A nanobody against a DUF2007 domain protein, swap by swap

Our starting design is a nanobody that lies across a mostly helical face of its target, a DUF2007 domain-containing protein from a Gammaproteobacteria bacterium. The structures are computed, and so is every verdict on binding, with no affinity experiment behind them.

Here is the target: MKQIYSAANMLDAQLLKDFLLDRGIEVIIKGELLMGAIGEIPADTTPSVWVMDDNDYDTAKSLVSAFENPDKIISPEKTVWKCLDCDELIEPQFSQCWKCGKPRTQ

And here is the starting nanobody: QVQLVESGGGLVQAGGSLRLSCAASGFTLRPLMTYWYRQAPGKEREWVAAINRRTGGTRYADSVKGRFTISRDNAKNTVYLQMNSLKPEDTAVYYCNVLAVDDYNVPYSYWGQGTQVTVSA

A model of the two together, with the target as the first chain:
């Protein structure tokens, strides 16, 4: 198991866990404090999220970055577009034609 | 084509309430998270709230906790932001953002055009 996230609180940890499970990545939360009904544990520990399978580590880290910073993801909202000069269909993440370098027109 | 349309903004006096909507259509990927962001003139865009679309789990920025509530209506493919006890500091353009992930675990982020919220003193 490898740590992929240090959560500010249990709600954040659970939200990330649910997000990763939707993608089929098994994780556990360490430092879960569900003892509010019995006894106090004076812990300064924050919850941490760990992948069960080390082979999922790199994928999980990438998804954590997207979960925390969705505003940093290059948006795929634009459709495939056609270069007016060379008639090529260009994938939406590109702002220029790969063949001639002309910029995307609206 | 994915389209996100925010609505429900407007002018309101301090202490008032507004409910924003983010209606989505044209998704070929299943949305996993929806976020609300806001941007005031001359400031960087800041995160406000998030909801897991499947479970309903939520997360809020400290500046809005207790005043704002994010919710969903999956039958209408719509996410709401209920904003109560509004302050002049809440004045901004509010944007919804949908995070989806494809079968190869590639994340996609979709934005609406925003809706203006103005809170007068």

We number straight along each chain, without an antibody scheme. In CDR1, the binder's Leu32 and Met33 lean on the target's Phe19, while its Arg30 sits near the like-charged target Arg23. CDR2 brings Arg54 to the target's Asp22, and Arg59 to its Asp12 and Glu68. CDR3 runs from the target's Arg23 past Leu63 and Ala66 to Pro76, and the binder's Tyr35 and Ser109 hydrogen-bond to the target's backbone. Each step makes two swaps in the nanobody and is compared with the working design, the best so far.

We begin with R30Y+Y104D, which is disfavored by the calculation. Tyr30 rests against the target's Arg23, replacing a like-charge encounter, and position 104 makes no lasting contact before or after. But the binder's Val101 lets go of the target's Phe19 and Leu63, and that lost hydrophobic contact may outweigh the relief. We keep the starting design.

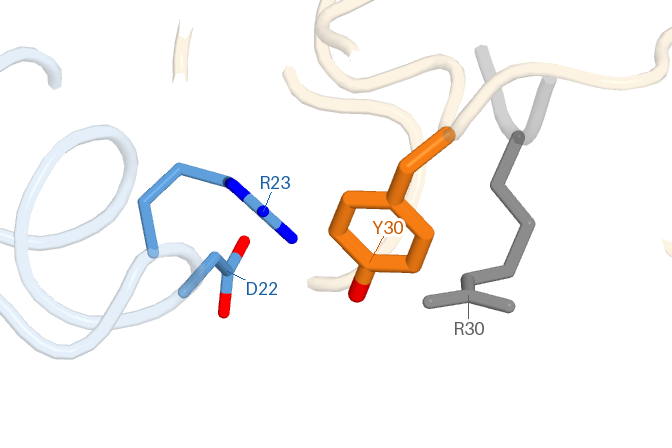
R30Y beside the target's Asp22 and Arg23, with the old side chain gray, the new one orange and target residues blue. Throughout, dashed lines are the polar contacts of just the one model drawn; the discussion ignores those that don't recur across predictions.

Next, L32Y+R54Y is predicted to diminish binding sharply. The variant cannot be placed reliably, so here, and whenever that happens, we can only reason from the old contacts. Leu32 nestles among the target's Phe19, Asp22 and Arg23, where a ring may not fit, and tyrosine cannot reproduce Arg54's salt bridge to Asp22.

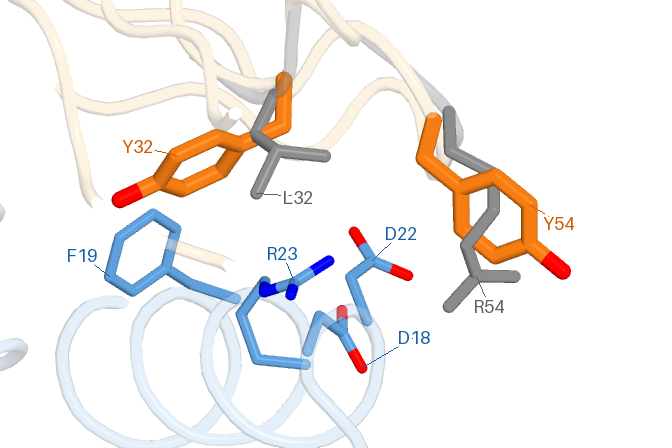
L32Y+R54Y, overlaid on the earlier pose, near the target's Phe19, Asp22 and Arg23.

M33Y+G57L is strongly disfavored by the calculation, and no dependable pose emerges. Met33 fits among the target's Leu15, Phe19 and Phe67, a hydrophobic patch that may prefer a flexible chain to a rigid ring. Gly57 only grazes target Leu15, though replacing glycine can also strain a loop.

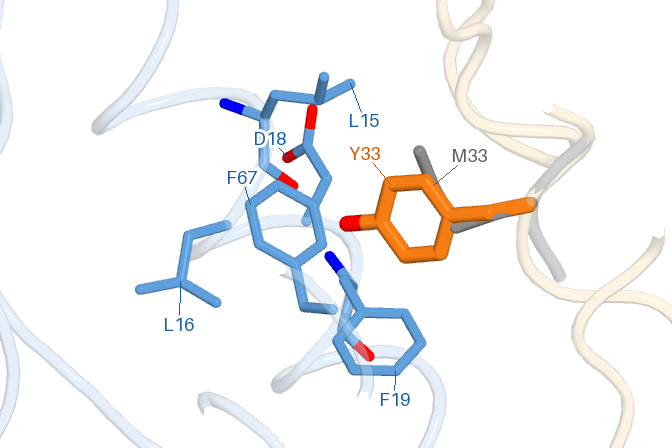
M33Y, overlaid on the earlier pose, among the target's Leu15, Phe19 and Phe67.

With Y35M+S109I, the prediction is for greatly diminished binding, and the placement is uncertain. Tyr35 hydrogen-bonds to the backbone of the target's Phe67, and Ser109 to that of its Pro70. Neither new side chain has a hydroxyl to offer those partners, which is a plausible cost.

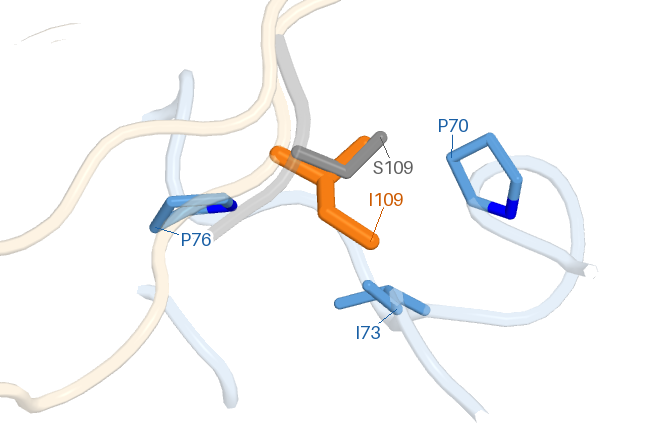
S109I, overlaid on the earlier pose, beside the target's Pro70, Ile73 and Pro76.

Now M33L+V101Q, which the calculation heavily disfavors, finding no convincing complex. Leucine keeps position 33 hydrophobic but branches where methionine is slender. Glutamine puts a polar amide where Val101 meets the target's Phe19, Arg23 and Leu63. Either could spoil the fit around Phe19.

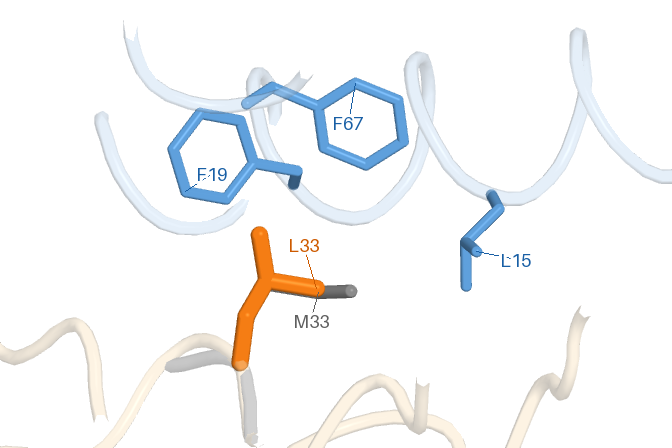
M33L, overlaid on the earlier pose, with the target's Leu15, Phe19 and Phe67.

T55H+G57I is predicted to diminish binding. His55 keeps threonine's contact with the target's Asp18 and adds a hydrogen bond, while Ile57 reaches target Leu15 and Asp18. The binder's Asn52 engages both as well, although its Val101 leaves target Phe19. The contacts do not readily explain this result, and they remind us that a busier interface need not be a better one.

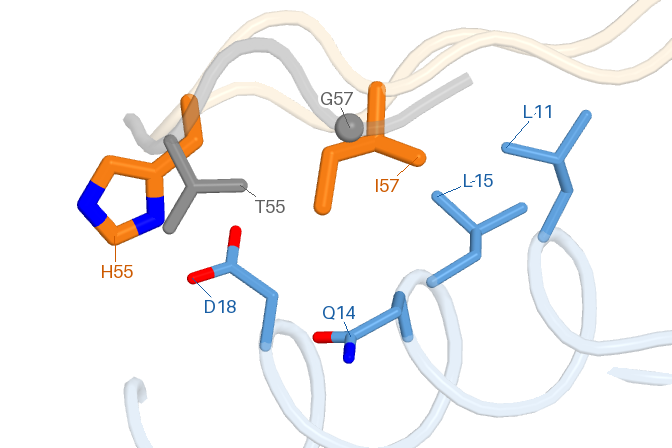
T55H+G57I near the target's Leu11, Gln14, Leu15 and Asp18.

The calculation strongly disfavors G57E+T58S and cannot settle on a pose. Both original residues merely brush the target's Leu15, so there is little direct contact to lose. Glutamate may be unwelcome near the target's Asp18, or the swaps may disturb the shape of CDR2.

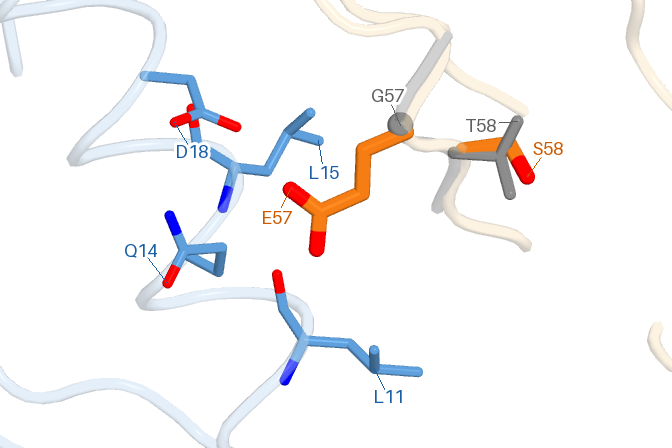
G57E+T58S, overlaid on the earlier pose, near the target's Leu11, Leu15 and Asp18.

For R59Y+D102W, predicted binding is much diminished, with no trustworthy structure. Tyrosine removes the charge with which Arg59 bridges the target's Asp12 and Glu68. Asp102 holds target Arg23 through its backbone, a bond tryptophan could make in principle, but the bulky ring may rearrange the loop.

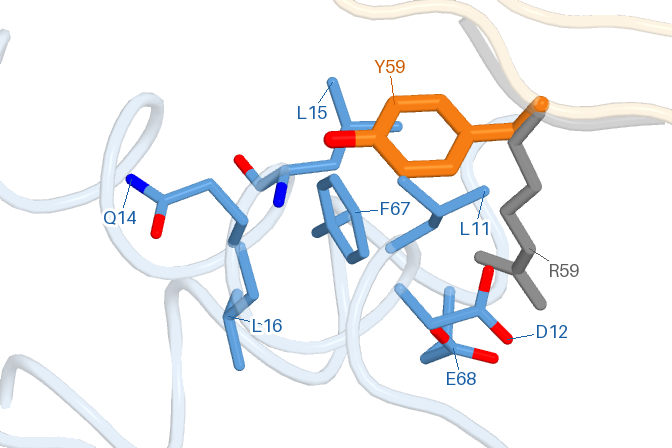
R59Y, overlaid on the earlier pose, with the target's Asp12, Leu15 and Glu68.

L32G+S109W is also heavily disfavored, and its pose is unreliable. Glycine removes the side chain that covers the target's Phe19, Asp22 and Arg23. Tryptophan puts a large ring where the small Ser109 bonds to the backbone of target Pro70. We may be making a hole in one place and a crowd in another.

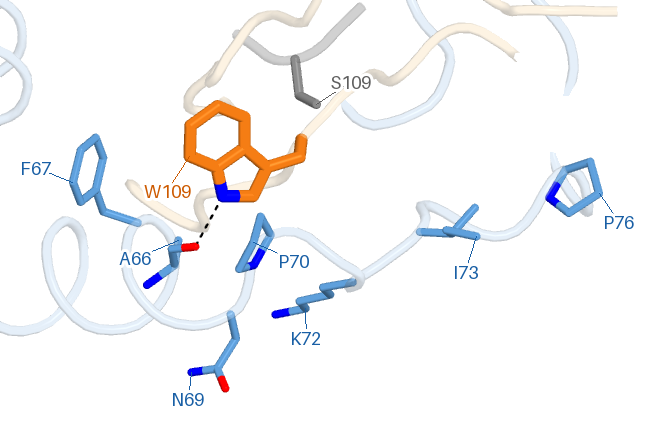
S109W among the target's Phe67, Pro70, Ile73 and Pro76.

Then comes Y35F+T55P, predicted to diminish binding severely. Phenylalanine keeps the ring that lies on the target's Pro70 but lacks the hydroxyl for the backbone of Phe67. Proline may distort CDR2 where Thr55 meets target Asp18. With no credible pose, we cannot divide the blame.

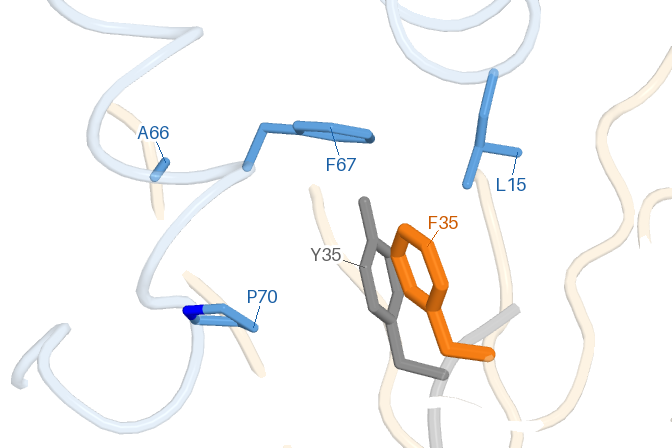
Y35F near the target's Ala66, Phe67 and Pro70.

G57K+S109I is disfavored by a wide margin, again without a clear placement. Lysine puts a long, charged chain where glycine skims the target's Leu15. Ile109 gives up the hydrogen bond to target Pro70, and has now fared badly with two different companions, which casts suspicion on it.

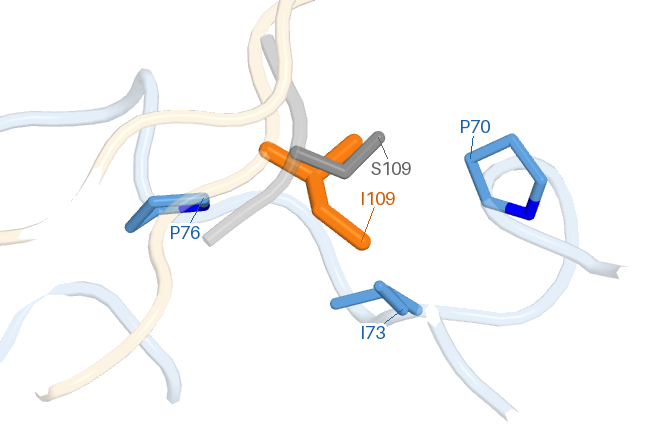
S109I, overlaid on the earlier pose, facing the target's Pro70, Ile73 and Pro76.

G57T+S109N is predicted to diminish binding greatly, leaving the pose unresolved. Asparagine can donate a hydrogen bond, but it is longer than serine and may not suit the space beside the target's Pro70 and Ile73. Threonine adds a branch at the flexible position 57, so we cannot single out either swap.

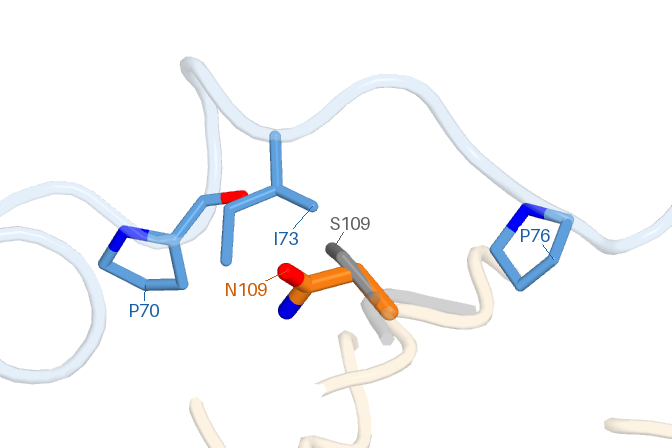
S109N, overlaid on the earlier pose, next to the target's Pro70, Ile73 and Pro76.

Turning to V101I+N105D, we find it strongly disfavored, with no secure pose. The changes look mild. Isoleucine adds one carbon against the target's Phe19, Arg23 and Leu63, and aspartate might pair with Arg23, to which Asn105 already hydrogen-bonds. But Asn105 also lies against target Thr59 and Leu63, where burying a charge could be costly.

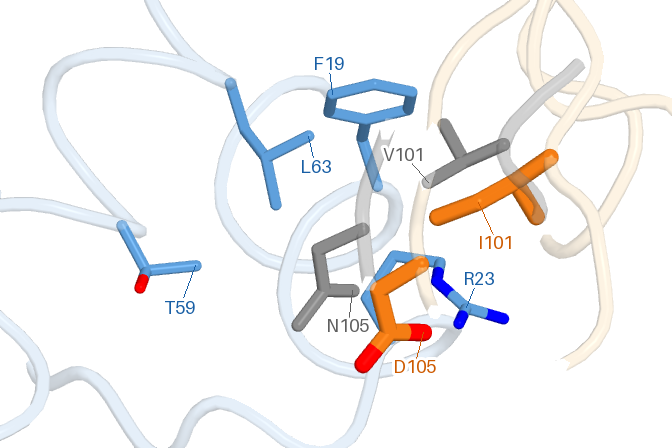
V101I+N105D, overlaid on the earlier pose, with the target's Phe19, Arg23, Thr59 and Leu63.

L99S+D102E is predicted to diminish binding steeply, and the model is too uncertain to read. Leu99 covers the target's Phe19 and Ala66, which a small polar serine would probably leave exposed. Glutamate keeps the charge at position 102, but its extra length could alter how that backbone meets target Arg23.

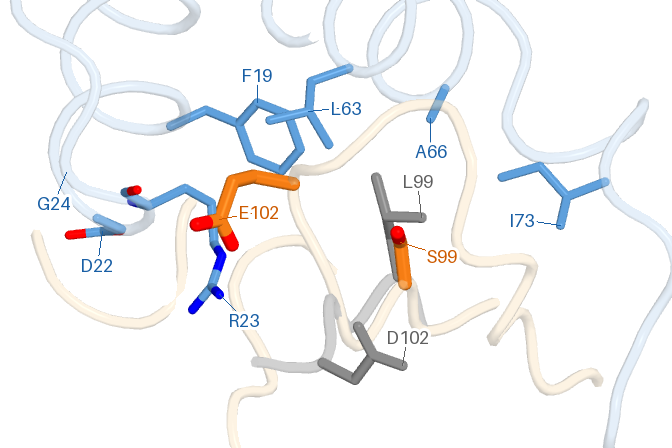
L99S+D102E, overlaid on the earlier pose, near the target's Phe19, Arg23 and Ala66.

Next, N52L+Y104D is predicted to boost binding greatly. Asn52 only skirts the target's first helix, whereas Leu52 settles against its Leu15, Asp18 and Phe19. Position 104 still has no lasting contact, so the likelier cause is leucine covering a largely hydrophobic surface, though neither swap is tested alone. The gain comes even as the binder's Met33, Thr55 and Val101 lose touch with target Leu15, Asp18 and Phe19, respectively. Both swaps enter the working design.

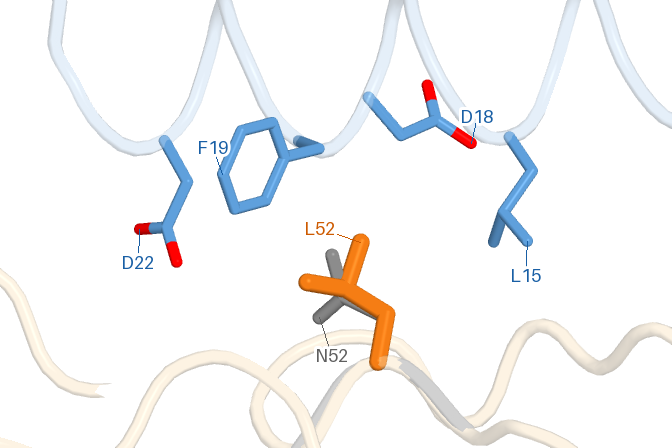
N52L, with the old binder overlaid on the new pose, beside the target's Leu15, Asp18, Phe19 and Asp22.

On that background, L99I+Y110F is strongly disfavored by the calculation and yields no reliable complex. Tyr110 no longer holds the target consistently in the working design. Isoleucine moves the branch at position 99 closer to the backbone, perhaps upsetting the fit against target Phe19 and Ala66, although Tyr110 could matter to the nanobody's own shape.

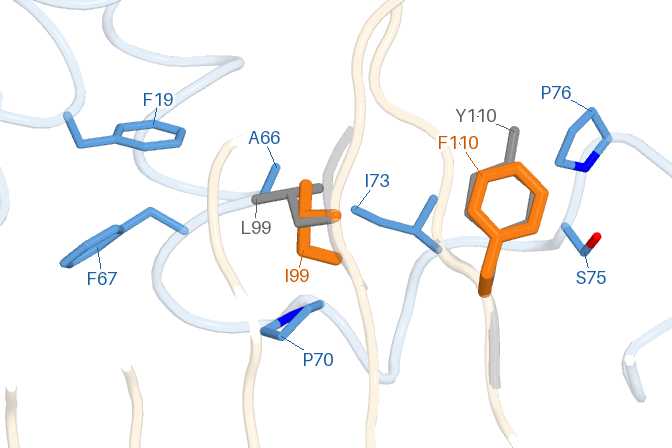
L99I+Y110F, overlaid on the earlier pose, with the target's Phe19, Ala66, Ile73 and Pro76.

D103T+P107R is predicted to diminish binding drastically, and its placement is doubtful. Asp103 just brushes the target's Arg23, while Pro107 rests on its Ala66 and Ile73. Arginine brings bulk and charge to that nonpolar spot, and losing proline may loosen CDR3.

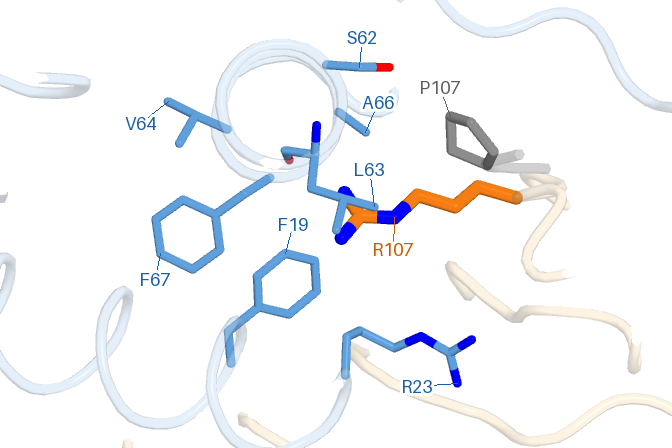
P107R, overlaid on the earlier pose, near the target's Phe19, Leu63 and Ala66.

R30Y+R54K is favored by the calculation. In the working design, Arg30 forms a salt bridge with the target's Asp22 but remains close to its Arg23. Tyr30 lies against both and hydrogen-bonds to Asp22, while Lys54 keeps its position's salt bridge to Asp22 and nestles against it too. The binder's Thr55 regains target Asp18 and its Asn105 leans on Arg23, though its Val101 leaves Leu63. Since R30Y was part of a disfavored pair earlier, any benefit from easing the repulsion may depend on Leu52 or Lys54, or lysine may supply the gain itself. We carry both swaps forward.

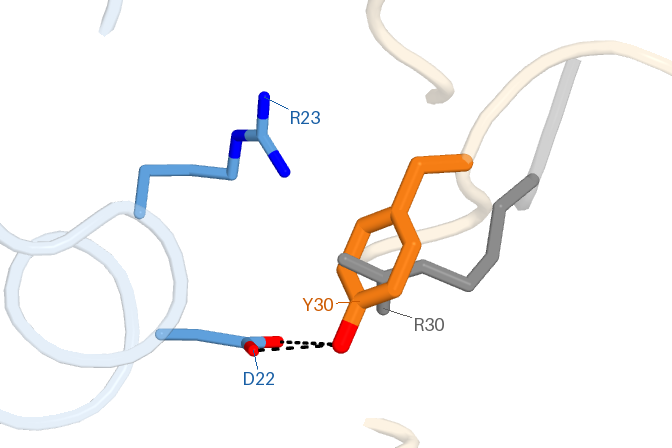
R30Y with the target's Asp22 and Arg23.

With Y35A+T58I, binding is predicted to diminish. Alanine loses Tyr35's hydrogen bond to the target's Phe67 and its contact with Pro70, while Ile58 only grazes target Leu11 and Leu15. The nanobody shifts, its Tyr37 leaving target Asp71 and its Asp102 losing the backbone bond to Arg23. This suggests that Tyr35 helps set the orientation, although a pose survives without it. The working design stays as it is.

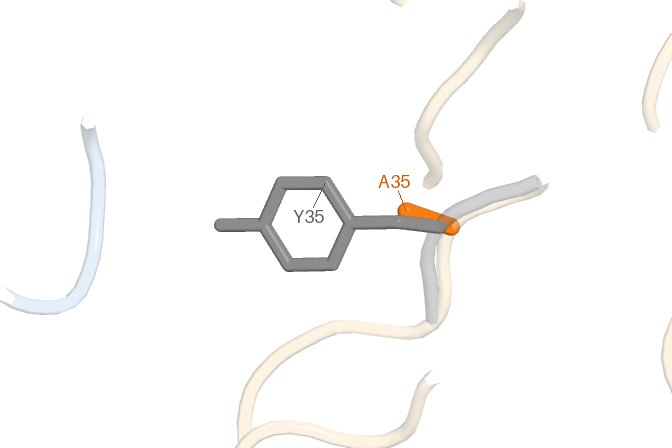
Y35A, with the old binder overlaid on the new pose and no target residue near enough to draw.

The best design, then, carries R30Y+N52L+R54K+Y104D. It has a confidently modelled interface and is strongly favored over the start by the calculation.

Its sequence is: QVQLVESGGGLVQAGGSLRLSCAASGFTLYPLMTYWYRQAPGKEREWVAAILRKTGGTRYADSVKGRFTISRDNAKNTVYLQMNSLKPEDTAVYYCNVLAVDDDNVPYSYWGQGTQVTVSA

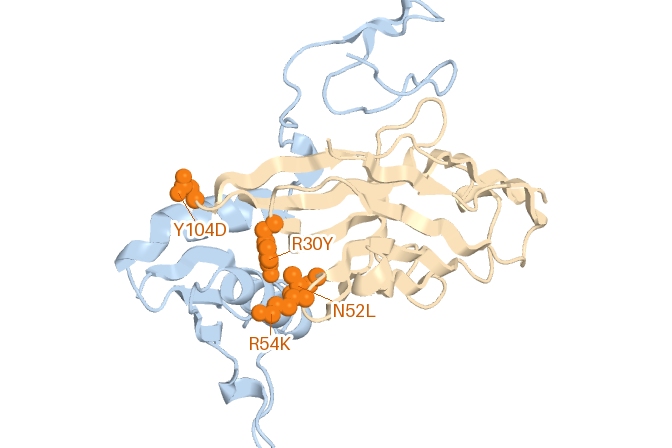
The final complex, with the target pale blue, the binder pale orange and the side chains that differ from the start as orange spheres.

So what does this target want? The predictions favor well-fitted hydrophobic side chains around its Phe19: the binder's Leu32, Met33 and Leu99, with Leu52 extending the cover to target Leu15. Around that core they favor complementary polar groups. The binder's Lys54 pairs with target Asp22, its Arg59 with Asp12 and Glu68, and its neutral Tyr30, in this company, spans Asp22 and Arg23. In CDR3, they favor keeping Val101, the backbone of Asp102 and the uncharged Asn105 against target Arg23, and Pro107 on target Ala66. Further along, the binder's Tyr35 and small Ser109 supply hydroxyls to the backbone of target Phe67 and Pro70.

The predictions argue against stripping those hydroxyls or salt bridges, against shrinking or reshaping the hydrophobic residues already in place, and against replacing the binder's Gly57 or enlarging its Ser109. Because every swap travels with another, these are inferences about individual positions. The largest predicted gain comes with the pair that turns a loosely engaged polar residue, at the edge of the hydrophobic patch, into a leucine that fits it.